The target is bacterial dihydrofolate reductase.

Target sequence: MIISIIVAIAENNAIGKNNQLLWHMPNDLKHFKEITSGRTIVMGRKTFDSVGKPLPKRRNIVVTRQEIEIPGCEVVKSIDEGLALCDGEDEVFIGGGAEIYRQAMDKTDRIYLTIIHKVFDADTFFPEIDYSQWNEVSRERHEPDEKNPLPYSFITLDRR

Starting binder sequence: GRAEPEEPRIRELKRRLREMEARGEHPEESDEYEDAVIELLEIFAKIFMGLSDEEEDERVRLVQ

A model of the two together, with the target as the first chain:
């Protein structure tokens, strides 16, 4: 079973400023949709509560210490409990937030990384990726278009 | 970060979801509904990247 993260960051690892997004890139959302469709997403309770809806066409697993039921989701008390429910699956995705990413990073086998080729003034950054631990298995550069105003690359990293 | 009103894109996406639900559509069958939920997930996964555990709890309450 492959444990994967999918994330979009800027050239300087920037992801946000003042709790606002720095870009709107529909082709990155489409990339997320295509890669995760029909797969399992494991996310934190705080992230789920903010979204307010399970992701359609996906198995939704929510991590919380609370004894609760969430319609449309399976509820577990840890990432490891969530992963144990996925025995026999090919690939499982970690859907965040920060605490879930932090706990899962050392267990992660693959990163689907989107780089937005611009440096942004930001106050929120994705954690530094130690690329010496990762092998780049593919890279696809895209130029801007009418709906996607910045150059970007889709990169797949496998853990060495 | 500072406390802010709900990010305008979040507000728009939630508005779209409410409109689609009010039309009586099956949400899971609509590409537009799926796309909106995916974008909300990406936004909130990022917002919680820069917060401590206590700040994340408070942030969730404010976004409600």
């Amino acid at each position: 079973m492959i444990i994967s993260i999918i994330v979009a960051i800027a050239e300087n690892n920037a992801i946000g400023k003042n709790n606002q997004l720095l870009w709107h890139m529909p082709n990155d959302l489409k990339h997320f949709k295509e890669i995760t469709s029909g797969r399992t997403i494991v996310m934190g309770r705080k992230t789920f509560d903010s979204v307010g809806k399970p992701l359609p066409k996906r198995r939704n697993i929510v991590v919380t210490r609370q004894e609760i039921e969430i319609p449309g989701c399976e509820v577990v008390k840890s990432i490891d409990e969530g992963l144990a429910l996925c025995d026999g699956e090919d690939e499982v995705f970690i859907g965040g937030g920060a605490e879930i990413y932090r706990q899962a990073m050392d267990k992660t086998d693959r990163i689907y990384l989107t780089i937005i080729h611009k440096v942004f003034d930001a106050d929120t950054f994705f954690p530094e990726i130690d690329y010496s631990q990762w092998n780049e298995v593919s890279r696809e550069r895209h130029e801007p278009d009418e709906k996607n105003p910045l150059p970007y690359s889709f990169i797949t990293l496998d853990r060495r | 970060g500072r406390a802010e009103p709900e990010e305008p894109r979040i507000r728009e996406l939630k508005r779209r979801l409410r409109e689609m639900e009010a039309r009586g559509e099956h949400p899971e069958e609509s590409d537009e509904y799926e796309d909106a939920v995916i974008e909300l997930l990406e936004i909130f996964a990022k917002i919680f990247m820069g917060l401590s555990d206590e700040e994340e709890d408070e942030r969730v309450r404010l976004v409600q």

Every structure and outcome here is a computed prediction, not a laboratory measurement.

## Candidate 1

With Y to D at position 33 and K to V at position 46, the modelled binder seems far weaker than the starting design, which remains the current lead. Binder Y33 originally rests on target P56, and binder K46 on target L21. The variant cannot be placed reliably, so either loss could be responsible.

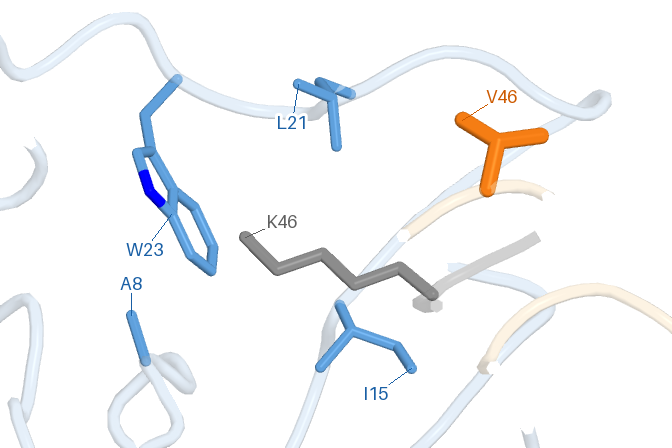
K to V at position 46, overlaid on the earlier pose, with the old side chain gray, the new one orange and target A8, I15, L21 and W23 blue. Dashes in these pictures mark polar contacts in a single prediction; some don't hold up in repeat predictions, and the text doesn't count them.

## Candidate 2

After D to E at position 31 and E to M at position 34, the predicted interaction loses strength. In the current lead, both acids form salt bridges with target K33 and K57, and binder E34 also pairs with target R58. The new pose is uncertain, but removing a charge from this basic patch is a plausible cost.

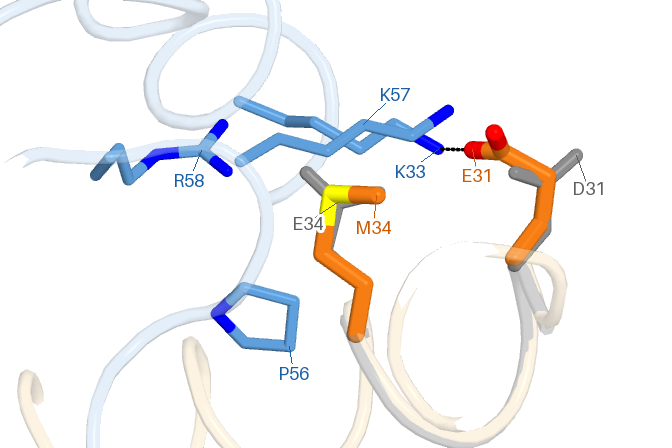
D to E at position 31 and E to M at position 34, with target K33, P56, K57 and R58.

## Candidate 3

Put simply, I to L at position 47 and E to Q at position 56 are predicted to make the binder stick more tightly. Leucine packs against target N19, which isoleucine only grazes. Glutamine stays against target K46 without the salt bridge, and binder F48 leaves target T47. Better loop packing may outweigh these losses, though neither replacement is tested alone. This becomes the current lead.

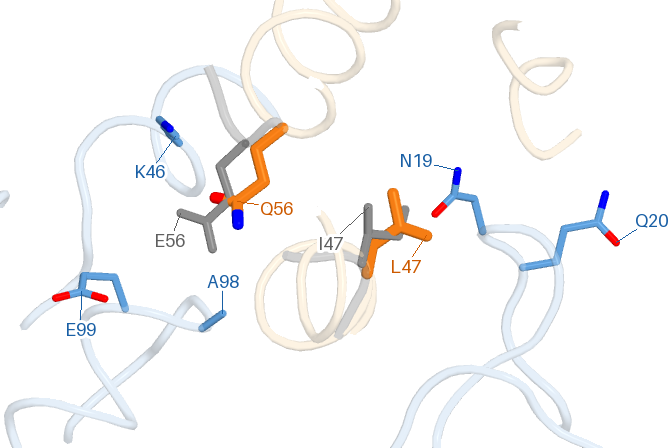
I to L at position 47 and E to Q at position 56, with target N19, Q20 and K46.

## Candidate 4

Incorporating L to M at position 51 is expected to leave affinity about the same. Methionine turns a glancing contact with target N19 into packing, and binder F48 regains target T47. The added contact brings no evident benefit, and the replacement is not kept.

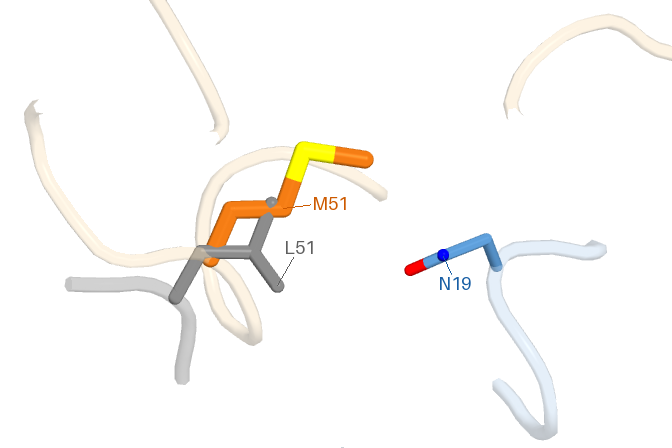
L to M at position 51, beside target N19.

## Candidate 5

Here K to E at position 46 and L to S at position 47 are examined. Predicted binding is diminished. Binder position 46 trades packing on target A8 and I15 for a hydrogen bond to the A8 backbone, while the small serine gives up target N19. Binder V60 and V63 also lose contacts, so one new polar bond apparently cannot repay the lost packing.

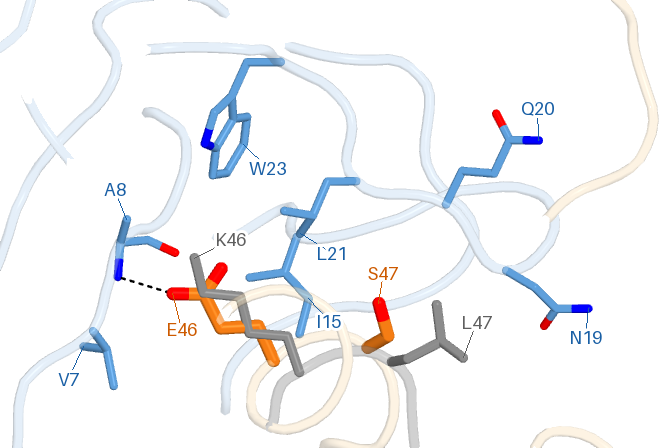
K to E at position 46 and L to S at position 47, with target A8, I15, N19 and L21.

## Candidate 6

Against the target, V to D at position 60 makes for a worse predicted binder. Valine lies against target K46 and D49, whereas aspartate scarcely reaches that lysine, and binder V63 slips off target S50. A carboxylate may be unwelcome so near the target's acidic D49.

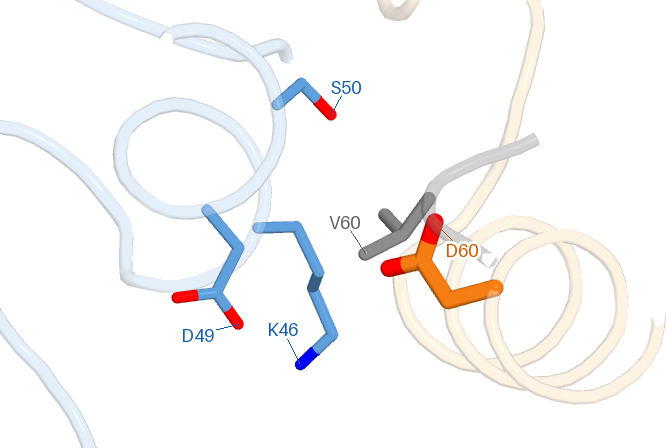
V to D at position 60, with target K46, D49 and S50.

## Candidate 7

Modelled with I to L at position 43 and L to V at position 51, the binder seems weaker. Position 43 keeps its packing on target L21, but the shorter V51 finds no stable partner. Binder V60 and V63 also part from target K46 and S50, so some of the cost may be indirect.

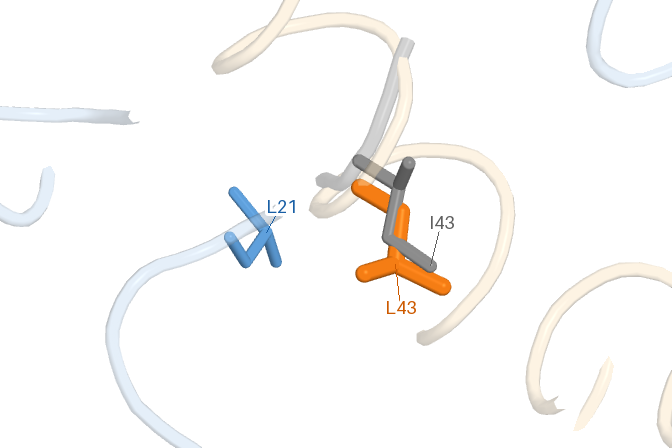
I to L at position 43, beside target L21.

## Candidate 8

With E to D at position 39 and F to D at position 44, the computed interaction loses much of the current lead's strength. Beforehand, binder E39 lies on target L29, and binder F44 covers target S50 and V51. No dependable pose emerges afterwards. Putting a charge where an aromatic ring meets valine is a likely penalty, although the shorter acid at 39 may contribute.

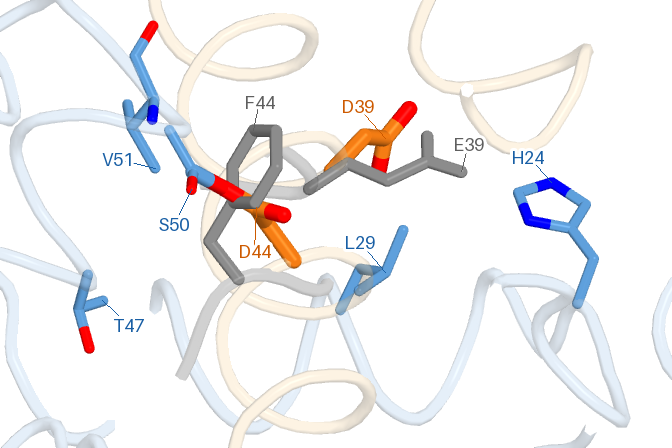
E to D at position 39 and F to D at position 44, with target L29, S50 and V51.

## Candidate 9

In short, E to F at position 34 and E to W at position 39 are predicted to loosen the binder's grip greatly. The variant has no trustworthy placement. Phenylalanine cannot reproduce the salt bridges to target K33, K57 and R58, and tryptophan may be too bulky for glutamate's place against target L29.

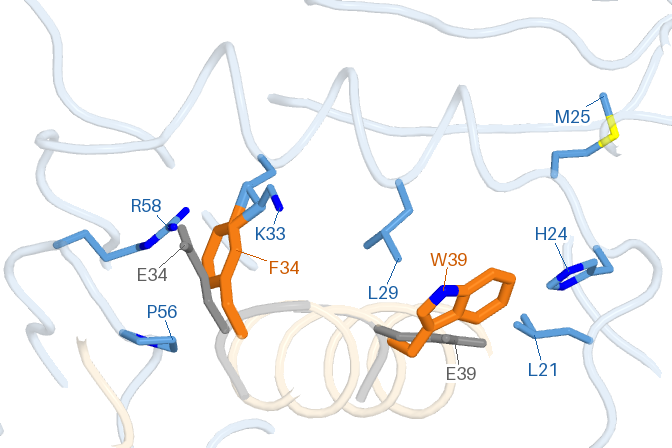
E to F at position 34 and E to W at position 39, with target L29, K33, P56 and R58.

## Candidate 10

Introducing E to F at position 4 hardly alters predicted affinity. The glutamate, in the binder's opening loop, packs against target N19, while the ring only brushes it. That packing seems dispensable, and the current lead stands.

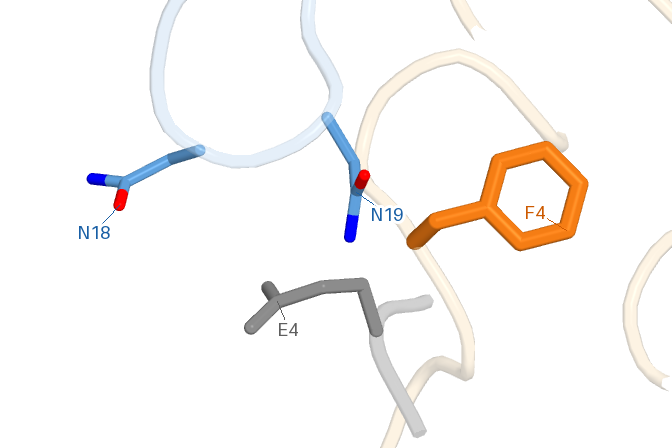
E to F at position 4, with target N18 and N19.

## Candidate 11

This candidate carries E to S at position 34 and V to N at position 60. Modelled binding is greatly diminished. Serine still touches target P56 but forfeits the salt bridges to the basic patch. Asparagine exchanges valine's packing for hydrogen bonds to target S50 and the target K46 backbone. Lost charge pairing and lost nonpolar contact could both contribute, consistent with earlier replacements at these positions.

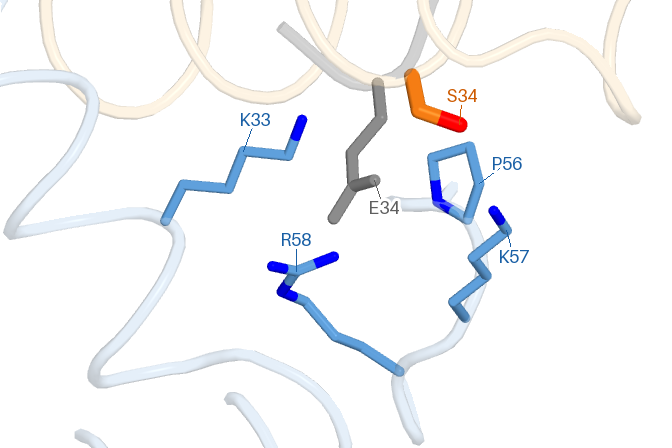
E to S at position 34, with target K33, P56, K57 and R58.

## Candidate 12

Together, I to Y at position 38 and M to F at position 49 make for a far worse predicted binder. In the current lead, I38 meets target F32 and K33, while M49 nestles among target I15, A98, Y101, F126 and P127. Rigid rings may overfill these sites, but without a reliable pose this remains an inference.

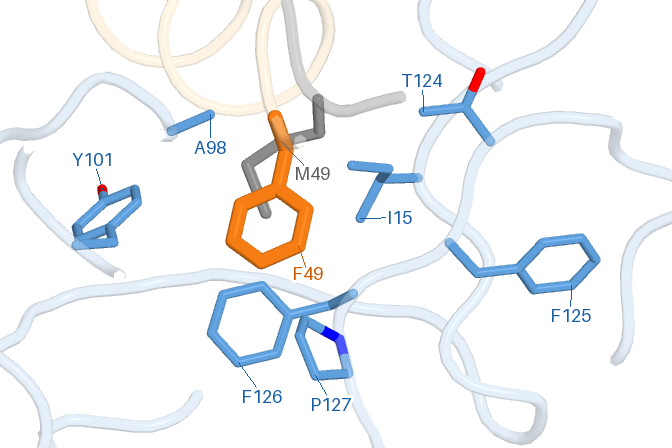
M to F at position 49, with target I15, A98, Y101, F126 and P127.

## Candidate 13

The variant with L to M at position 51 and R to L at position 59, modelled on the target, seems a stronger binder and becomes the current lead. Methionine gains packing on target N19 as position 59 relinquishes it. Since methionine alone makes little difference in candidate 4, L59 appears to matter, by itself or in combination. Removing the arginine may let methionine settle better against the target loop.

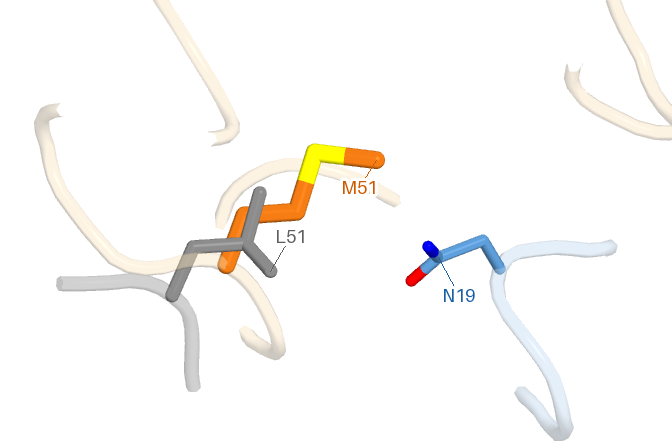
L to M at position 51, beside target N19.

## Candidate 14

With E to M at position 42, the predicted interaction keeps roughly the strength of the current lead. Methionine removes a like charge near target D28 and packs on that residue, while retaining target L29 and F32. The apparent repulsion may therefore cost little, and glutamate stays.

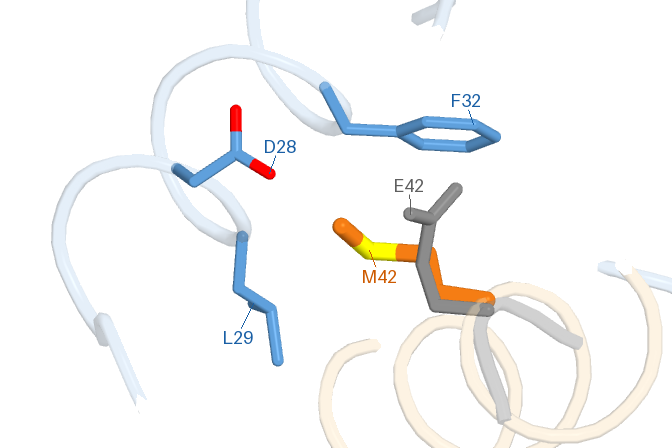
E to M at position 42, with target D28, L29 and F32.

## Candidate 15

Put simply, Q to H at position 56 makes the modelled binder stick less tightly. Histidine keeps the contact with target K46 and adds a hydrogen bond to target S50, while binder E55 gains one to target N19. However, binder D57 loses its salt bridge to target K46, suggesting that the ring is accommodated at its neighbour's expense.

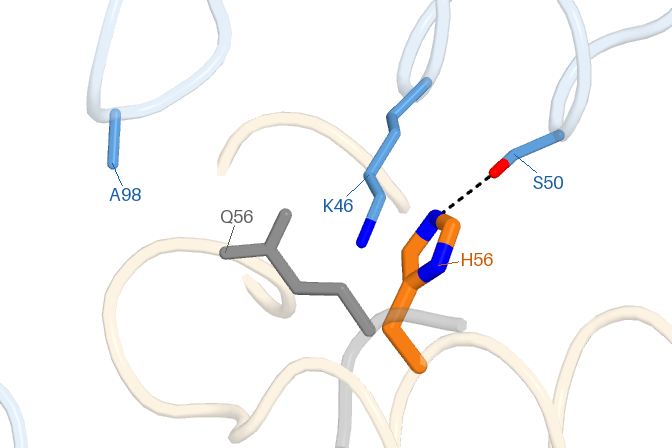
Q to H at position 56, with target K46, S50 and A98.

## Candidate 16

Incorporating E to N at position 4 is not expected to alter affinity appreciably. Glutamate now hydrogen bonds to target N19, and asparagine bonds to that residue's backbone, plausibly an even exchange. Binder V37 loses target K53 without evident cost. The current lead is retained.

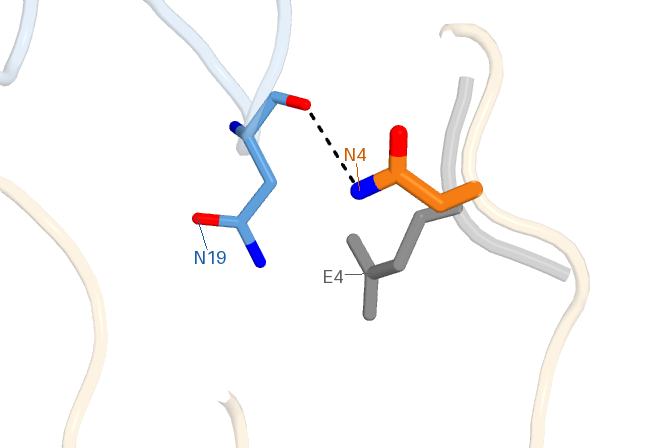
E to N at position 4, beside target N19.

## Candidate 17

Here E to F at position 4 is examined again, now alongside binder M51 and L59. Predicted binding is enhanced, and this becomes the current lead. The ring surrenders the hydrogen bond to target N19 and merely skims that residue, so the contacts do not explain the gain. The contrast with candidate 10 suggests that the effect depends on the rest of the binder.

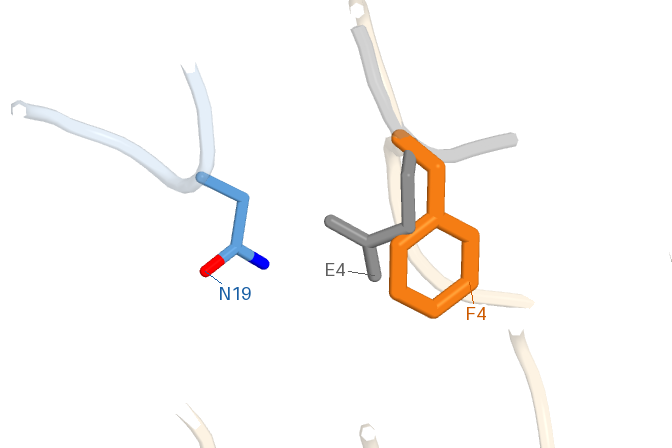
E to F at position 4, beside target N19.

## Candidate 18

Against the target, K to I at position 14 and A to R at position 45 make for essentially unchanged predicted binding. Position 14 loses its hydrogen bond to the target S50 backbone. Where alanine hardly reaches the target, arginine bonds to target Y101 and the target I6 backbone. Gain and loss may cancel, and neither replacement is kept.

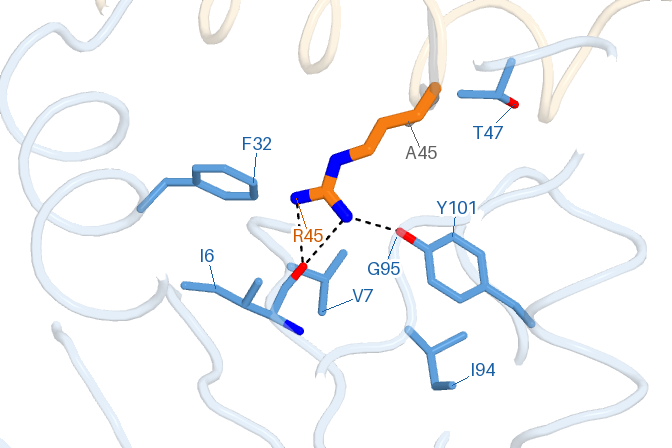
A to R at position 45, with target I6, G95 and Y101.

## Candidate 19

With V to I at position 37, the modelled binder seems no different in strength. Both side chains sit against target K53, L55 and P56, so the extra carbon appears tolerated but unneeded. A new hydrogen bond from the binder A3 backbone to target N19 brings no clear advantage, and valine stays.

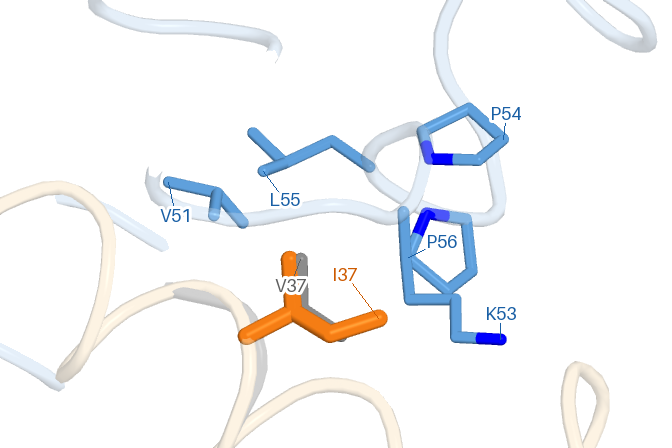
V to I at position 37, with target K53, L55 and P56.

## What the predictions favor

Candidate 17 is the best of the series, predicted to bind far better than the starting design. It carries E to F at position 4, I to L at position 47, L to M at position 51, E to Q at position 56 and R to L at position 59.

Final binder sequence: GRAFPEEPRIRELKRRLREMEARGEHPEESDEYEDAVIELLEIFAKLFMGMSDEEQDELVRLVQ

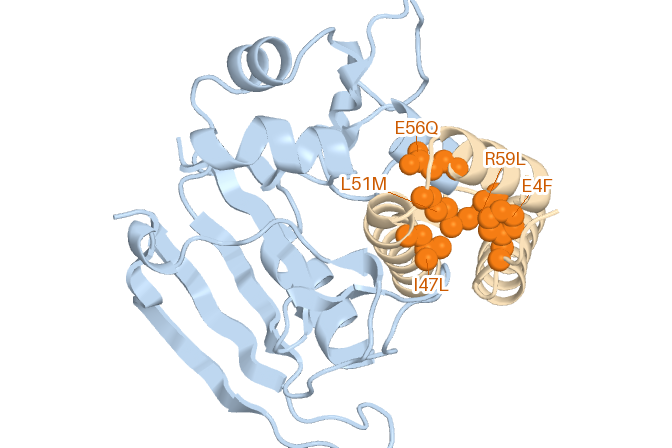
The final complex, with the target pale blue, the binder pale orange and side chains that differ from the start as orange spheres.

The binder's second helix carries most of the interface. At one end, the predictions favor acids facing target K33, K57 and R58, especially glutamate at position 34. Further along, they favor fitted nonpolar side chains: binder I38 against target F32, binder F44 against target V51, binder L47 against target N19 to L21, and flexible binder M49 among target I15, Y101 and F126. These preferences come from paired replacements, so individual contributions remain uncertain.

Outside that helix, the favored binder combines M51 with L59 and F4, and keeps glutamine over histidine at 56 and valine at 60. Position 37 tolerates isoleucine, and position 42 methionine. The predictions discourage removing the charge at 34, placing small polar or acidic residues at 44, 47 or 60, and installing aromatic rings at both 38 and 49. An added hydrogen bond is no assurance of better predicted binding, particularly when packing or a salt bridge is lost with it.